Engineer: The target is the archaeal 50S ribosomal protein L18e: MTSANPLLRYASVMLERAAKEQKAPIWGVASRLLSGPTENRVAINLGRLSRIAAQDGALFVPGKVLGFGSIDKKVVVGAFSFSSSAKSKIESAGGTALTVEQFIKKYPKGSGVKLVK

The starting design is a 73-residue minibinder: DLIELLKKVVSKDASPEFRKKFKKYSALFEAEYGEKVTEDDVFDFLDDLEDDDDDKEFKKFIKKKKKELKKIL

How does it sit?

Analyst: Every structure and effect here is a prediction, with no binding measurements behind it. The binder's second and third helices surround target Phe68 with Leu28, Phe29, Tyr33 and Phe45. Binder Glu32 forms a salt bridge with target Arg51, while binder Asp48 hydrogen-bonds to the backbone of target Gly67 and Phe68 and to target Ser83 and Ser85. Binder Lys24 and Asp51 add hydrogen bonds on the flanks.

Engineer: Each round changes the parent, the best design so far. What do L28I and F45L do?

Analyst: They are expected to reduce affinity sharply. Both original side chains rest against target Phe68, with binder Leu28 also touching target Ala43, and the variant has no reliable pose. Altered branching and a lost ring may spoil that fit.

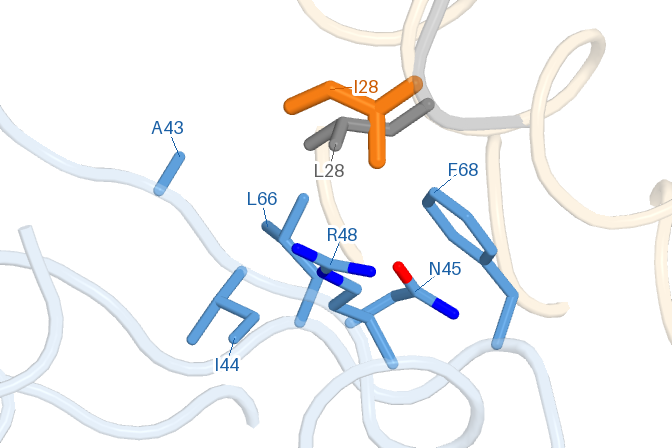
L28I beside target Ala43 and Phe68, with the old side chain gray, the new one orange and target residues blue. The close-ups each come from a single predicted structure, whose polar contacts are dashed; some don't hold up in repeat predictions, and the text doesn't count them.

Engineer: What about K24R with Y33I?

Analyst: Predicted binding is reduced. Binder Lys24 hydrogen-bonds to the backbone of target Thr38 and Arg41, and binder Tyr33 to that of target Gly69. Arginine keeps the charge, but isoleucine has no hydroxyl to offer. With no dependable pose, either change could be responsible.

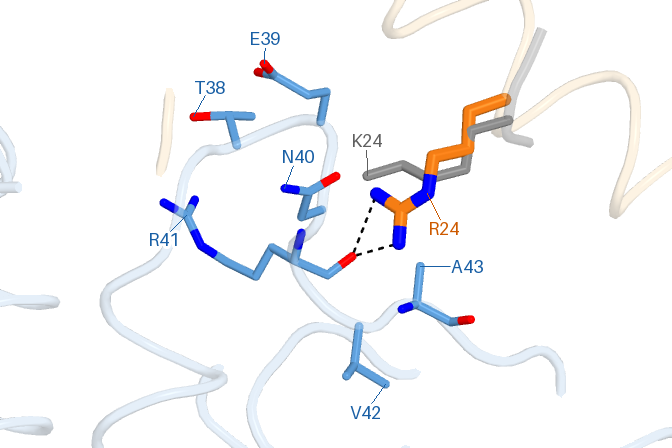
K24R near target Thr38 and Arg41.

Engineer: And K20E, F45Y and D53Q?

Analyst: Predicted affinity decreases steeply, and the placement becomes uncertain. Binder Lys20 only grazes target Glu39, and binder Asp53 has no lasting contact. A hydroxyl at position 45 may suit the nonpolar packing on target Phe68 poorly, though Glu20 could also repel target Glu39.

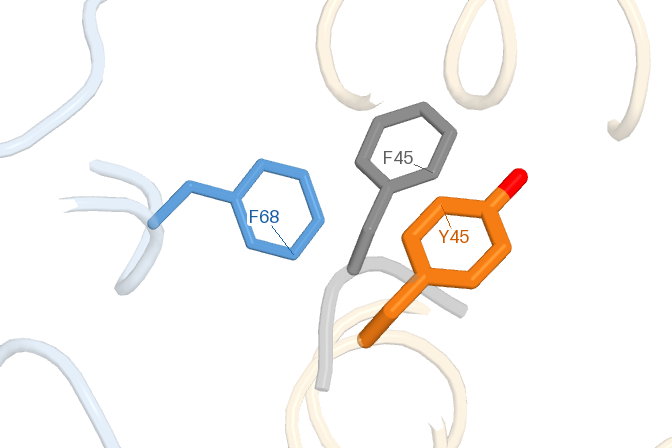
F45Y beside target Phe68.

Engineer: How do L28F and D48S fare?

Analyst: They are expected to hurt badly, leaving no trustworthy pose. Serine is probably too short to replace binder Asp48's hydrogen bonds to the target backbone and serines, and a ring at position 28 may crowd target Ala43 and Phe68.

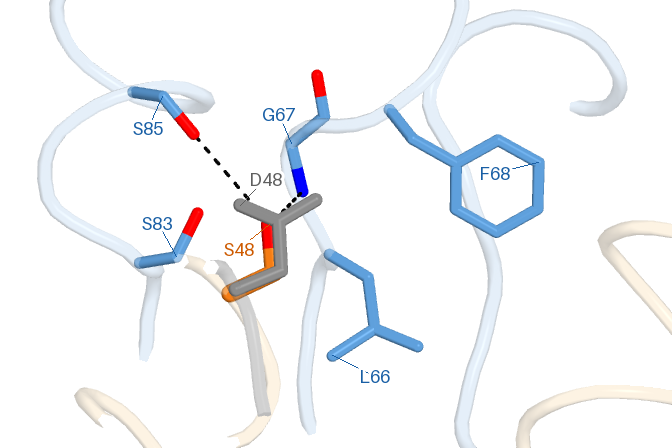
D48S among target Gly67, Phe68, Ser83 and Ser85.

Engineer: Suppose the changes are L5K, K24Y and F29L.

Analyst: The set is predicted to be harmless, with no real gain, so the parent stays. Binder Tyr24 gives up lysine's bonds but lies against target Ala43 and bonds to its backbone. Binder Leu29 still touches target Phe68, and position 5 stays clear of the target. Elsewhere, binder Leu49 picks up target Leu66 while binder Tyr33 loses its packing on Phe68, so gains and losses may cancel.

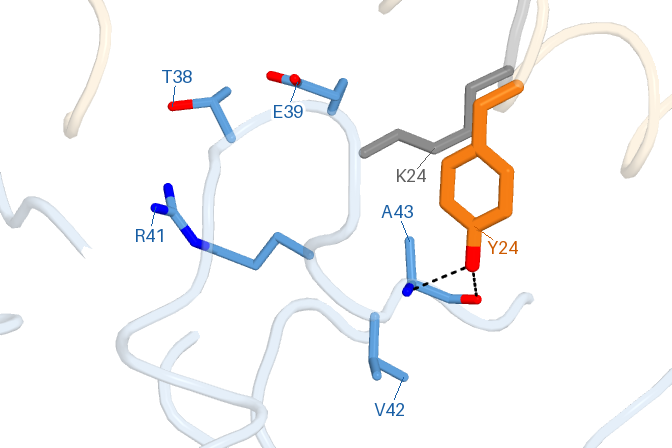
K24Y near target Thr38, Arg41 and Ala43.

Engineer: What comes of K24P, D51E and D52S?

Analyst: Predicted affinity decreases. Binder Pro24 makes no stable contact, and proline tends to disturb helices. Binder Glu51 keeps the bonds to target Ser84, while the backbone bond to target Lys64 shifts from position 51 to Ser52. The unreplaced bonds at position 24 are a plausible cost.

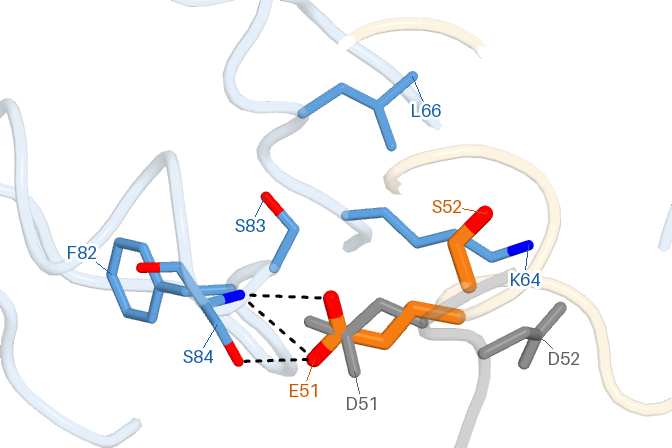
D51E and D52S near target Lys64, Ser83 and Ser84.

Engineer: And F45N with D54N?

Analyst: This pair is predicted to be very harmful, with no convincing pose. Binder Asp54 merely brushes target Asn5, so the likelier cause is a small polar amide replacing the ring of binder Phe45 against target Phe68.

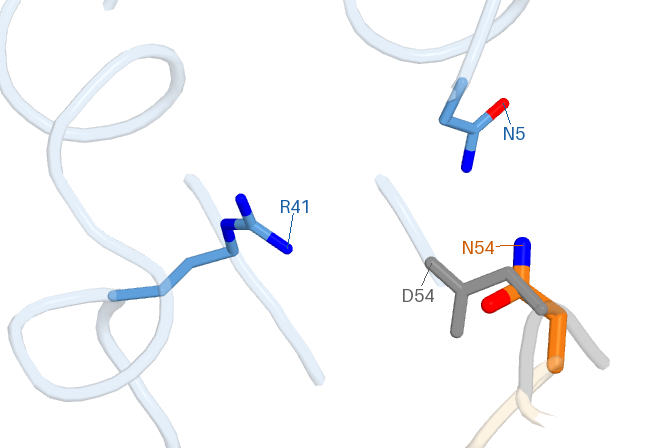
D54N near target Asn5 and Arg41, with the variant laid onto the parent's pose.

Engineer: What happens with L28Y and E32W?

Analyst: Predicted binding is greatly reduced, and the pose is unresolved. Binder Glu32 bonds to target Asn45, pairs with Arg51 and lies against Gly47, Phe68 and Gly69. Tryptophan cannot make that salt bridge, and both new rings may be too bulky here.

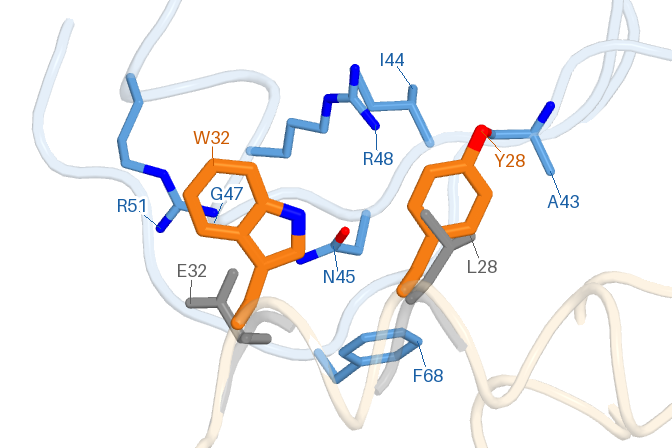
E32W and L28Y near target Ala43, Asn45, Arg51 and Phe68, with the variant laid onto the parent's pose.

Engineer: How about S26V and D54E?

Analyst: They are expected to enhance affinity, and this becomes the parent. Where aspartate only skimmed target Asn5, binder Glu54 forms a salt bridge with target Arg41 and leans on Phe80, presumably through its extra reach. Position 26 has no regular contact either way, though it could contribute indirectly.

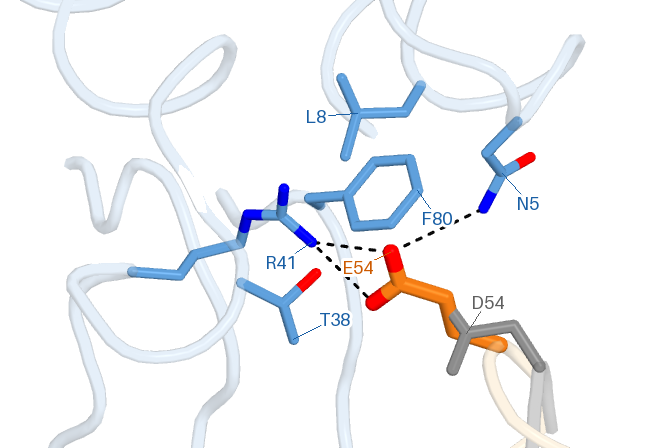
D54E near target Asn5, Arg41 and Phe80.

Engineer: On that parent, what do K24R, L28N and F45W do?

Analyst: They are expected to hurt severely, and no reliable pose emerges. Binder Leu28 sits on target Ala43, Ile44 and Phe68, a nonpolar patch that probably disfavors asparagine. Tryptophan may overfill the space of binder Phe45, and arginine may alter binder Lys24's backbone bonds.

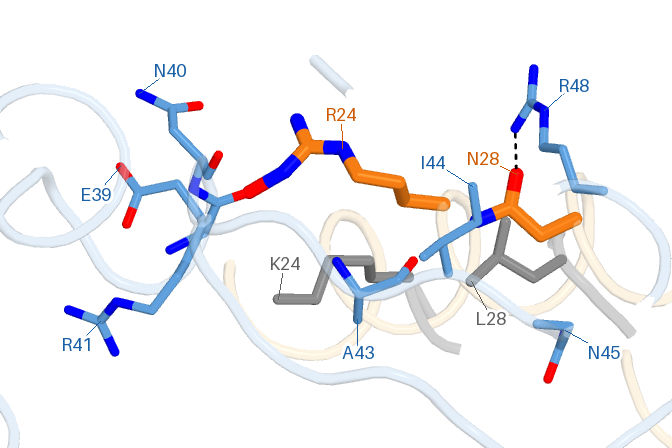
K24R and L28N near target Arg41, Ala43 and Ile44.

Engineer: What about E39K, D44E and E54N?

Analyst: Predicted affinity increases, and all three are carried forward. Binder Asp44 had no persistent contact, but the longer Glu44 reaches target Phe68 and pairs with target Lys89. That may outweigh the lost bridge to target Arg41, as binder Asn54 only grazes target Leu7 and Phe80. Binder position 39 stays off the interface.

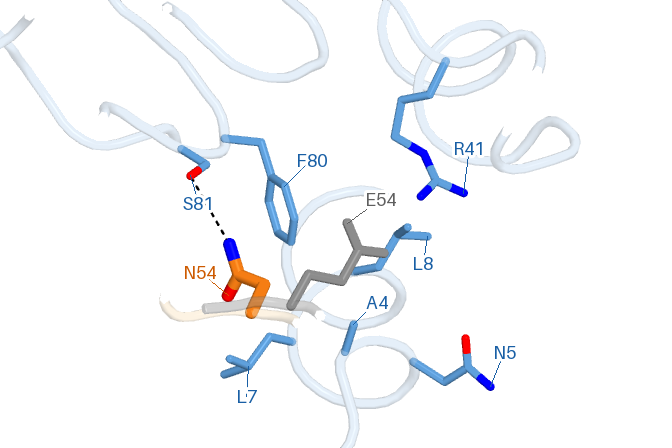
E54N near target Leu7, Arg41 and Phe80.

Engineer: And E32H, E44P and D48N?

Analyst: Predicted binding is much reduced, with no credible pose. The changes remove the acids that pair with target Arg51 and Lys89 and the one that bonds to the target backbone at Gly67 and Phe68. Proline may also distort the binder's third helix.

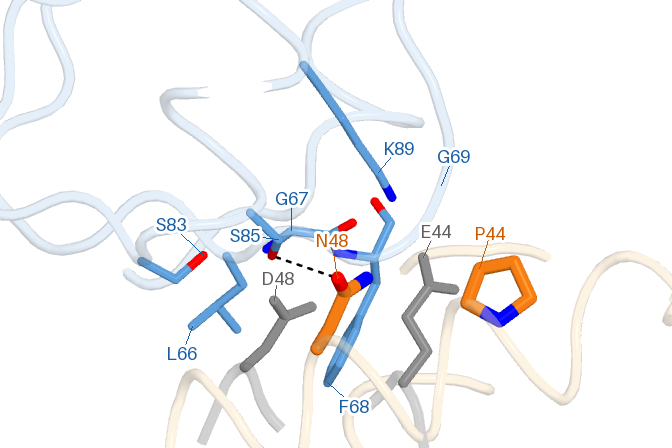
D48N and E44P near target Gly67, Phe68, Ser85 and Lys89.

Engineer: What do D13E and N54E do?

Analyst: Predicted binding is essentially unchanged, so the parent stands. Binder Glu54 regains target Arg41 and Phe80 and bonds to Asn5, while binder Asp51 loses its packing on target Ser84. Position 13 has no steady partner. Evidently, restoring a salt bridge need not bring a net gain.

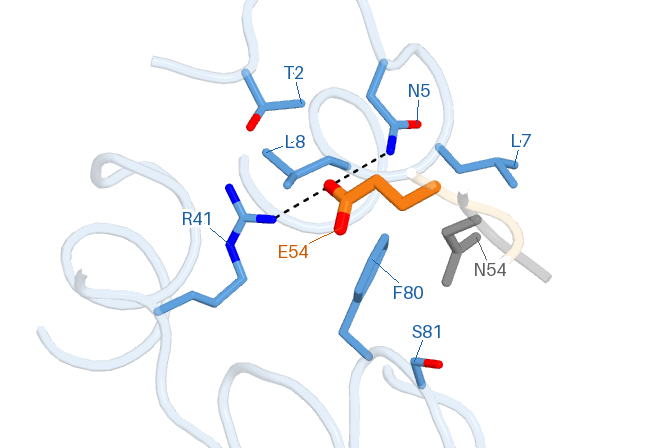
N54E near target Asn5, Arg41 and Phe80.

Engineer: How do K24W and D48F fare?

Analyst: They are predicted to be highly harmful, leaving the placement in doubt. Phenylalanine cannot reproduce binder Asp48's side-chain hydrogen bonds. Tryptophan also forfeits binder Lys24's amine, but tyrosine was tolerated there, so position 48 is the stronger suspect.

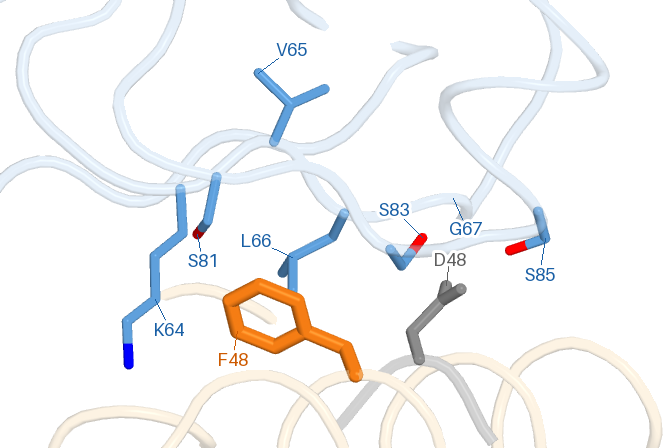
D48F near target Leu66, Gly67, Ser83 and Ser85.

Engineer: What of L28I, E44A and F45L?

Analyst: Predicted affinity decreases sharply, without a dependable pose. All three original side chains touch target Phe68, and alanine cannot pair with target Lys89. L28I and F45L did as poorly without E44A, so that pair may suffice to explain it.

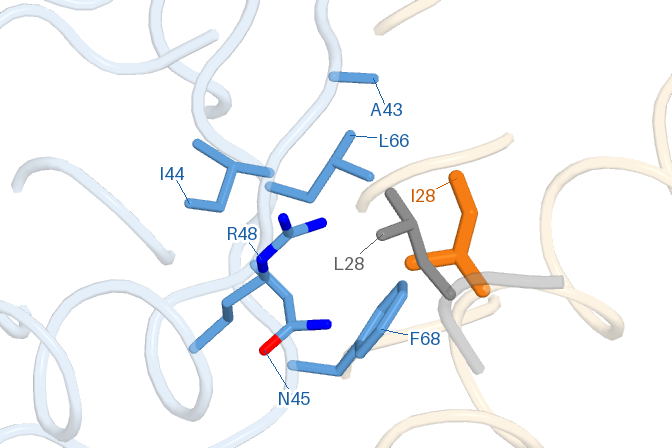
L28I beside target Ala43, Ile44 and Phe68.

Engineer: And L28R, D51S and N54T?

Analyst: They are expected to reduce affinity greatly, and no firm pose remains. Arginine puts a charge where binder Leu28 meets target Ala43 and Phe68, and serine may lose binder Asp51's hold on target Ser84. Binder Asn54 has little contact to lose.

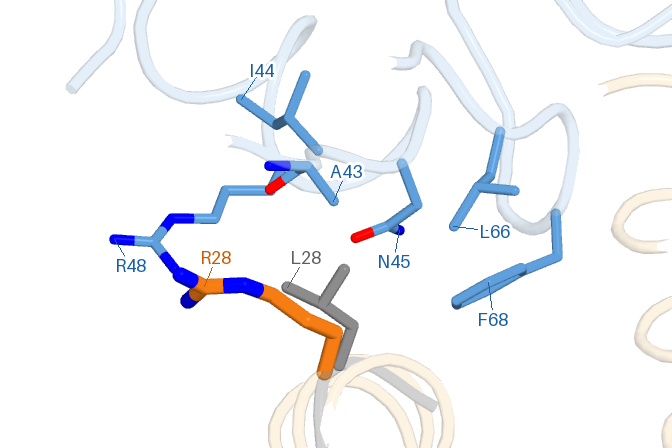
L28R near target Ala43, Arg48 and Phe68, with the variant laid onto the parent's pose.

Engineer: What happens with F29Y and K56L?

Analyst: The pair is expected to hurt considerably, with no trustworthy pose. Binder Phe29 lies against target Phe68, where leucine was tolerated, so an added hydroxyl may be unwelcome. Binder Lys56 has no lasting contact, but an effect on the fold is possible.

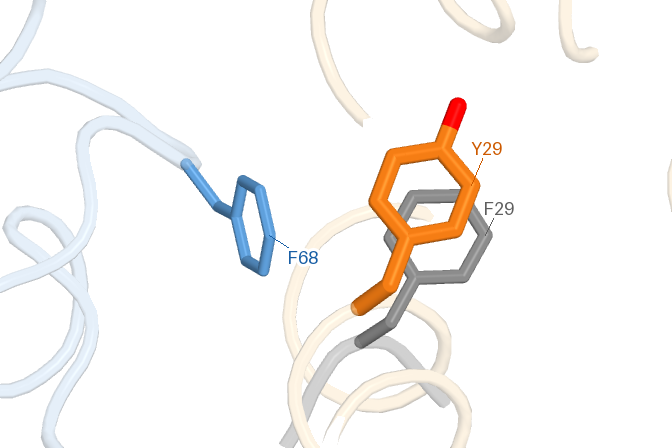
F29Y beside target Phe68.

Engineer: How about V26F and N54E?

Analyst: Predicted binding is improved, and this becomes the parent. Binder Glu54 trades asparagine's glancing contacts for a bridge to target Arg41 and a hydrogen bond and packing with Asn5, while binder Asp51 loses packing on target Ser84. Since N54E brought no gain alongside D13E, Phe26 may matter, but it has no steady target contact, so the contacts don't explain the difference.

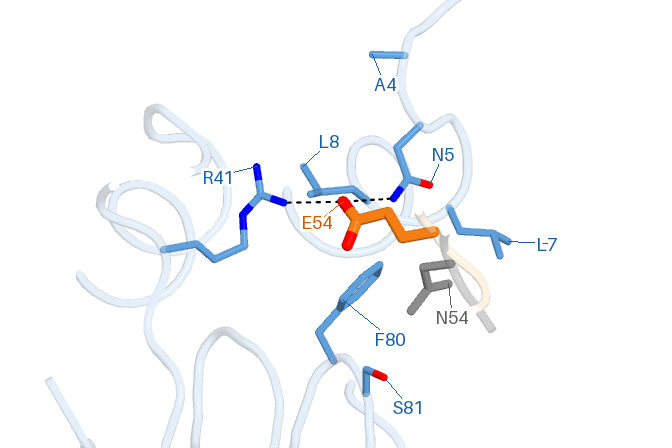
N54E near target Asn5, Leu7, Arg41 and Phe80.

Engineer: Which design is best overall?

Analyst: That one, which differs from the start by S26F, E39K, D44E and D54E. Its predicted binding is greatly improved and its modelled interface is confident: DLIELLKKVVSKDASPEFRKKFKKYFALFEAEYGEKVTKDDVFEFLDDLEDDDEDKEFKKFIKKKKKELKKIL

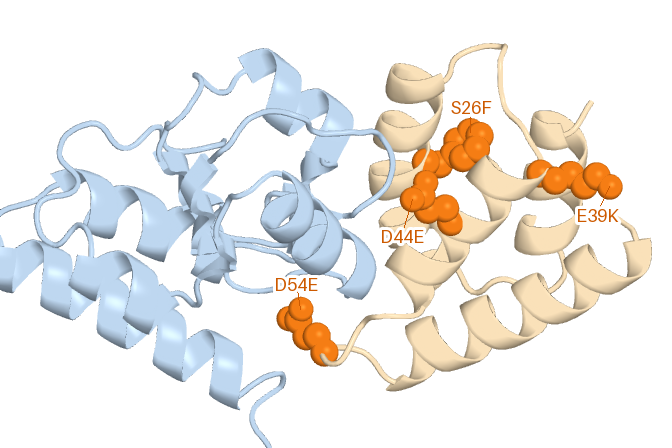
The whole final complex, with the target pale blue, the binder pale orange and side chains that differ from the start as orange spheres.

Engineer: So what does this target want from a binder?

Analyst: The predictions favor a close nonpolar fit around target Phe68, made by binder Leu28, Phe29 and Phe45, with Tyr33 also bonding to the target backbone and Tyr25 covering target Leu66. They favor acids at binder position 32 for target Asn45 and Arg51, at 48 for the Gly67 and Phe68 backbone and nearby serines, and at 51 for Ser84. Glutamate's reach appears useful at binder position 44 for target Lys89 and, less consistently, at 54 for target Arg41. Binder position 24 seems to need a backbone-bonding side chain, such as lysine or tyrosine.

Changes always came in groups, so individual blame is inferred. Still, the predictions argue against replacing binder Leu28 or Phe45, even with similar residues, removing the acids at 32 and 48, adding a hydroxyl at 29, or putting proline in the contact helices.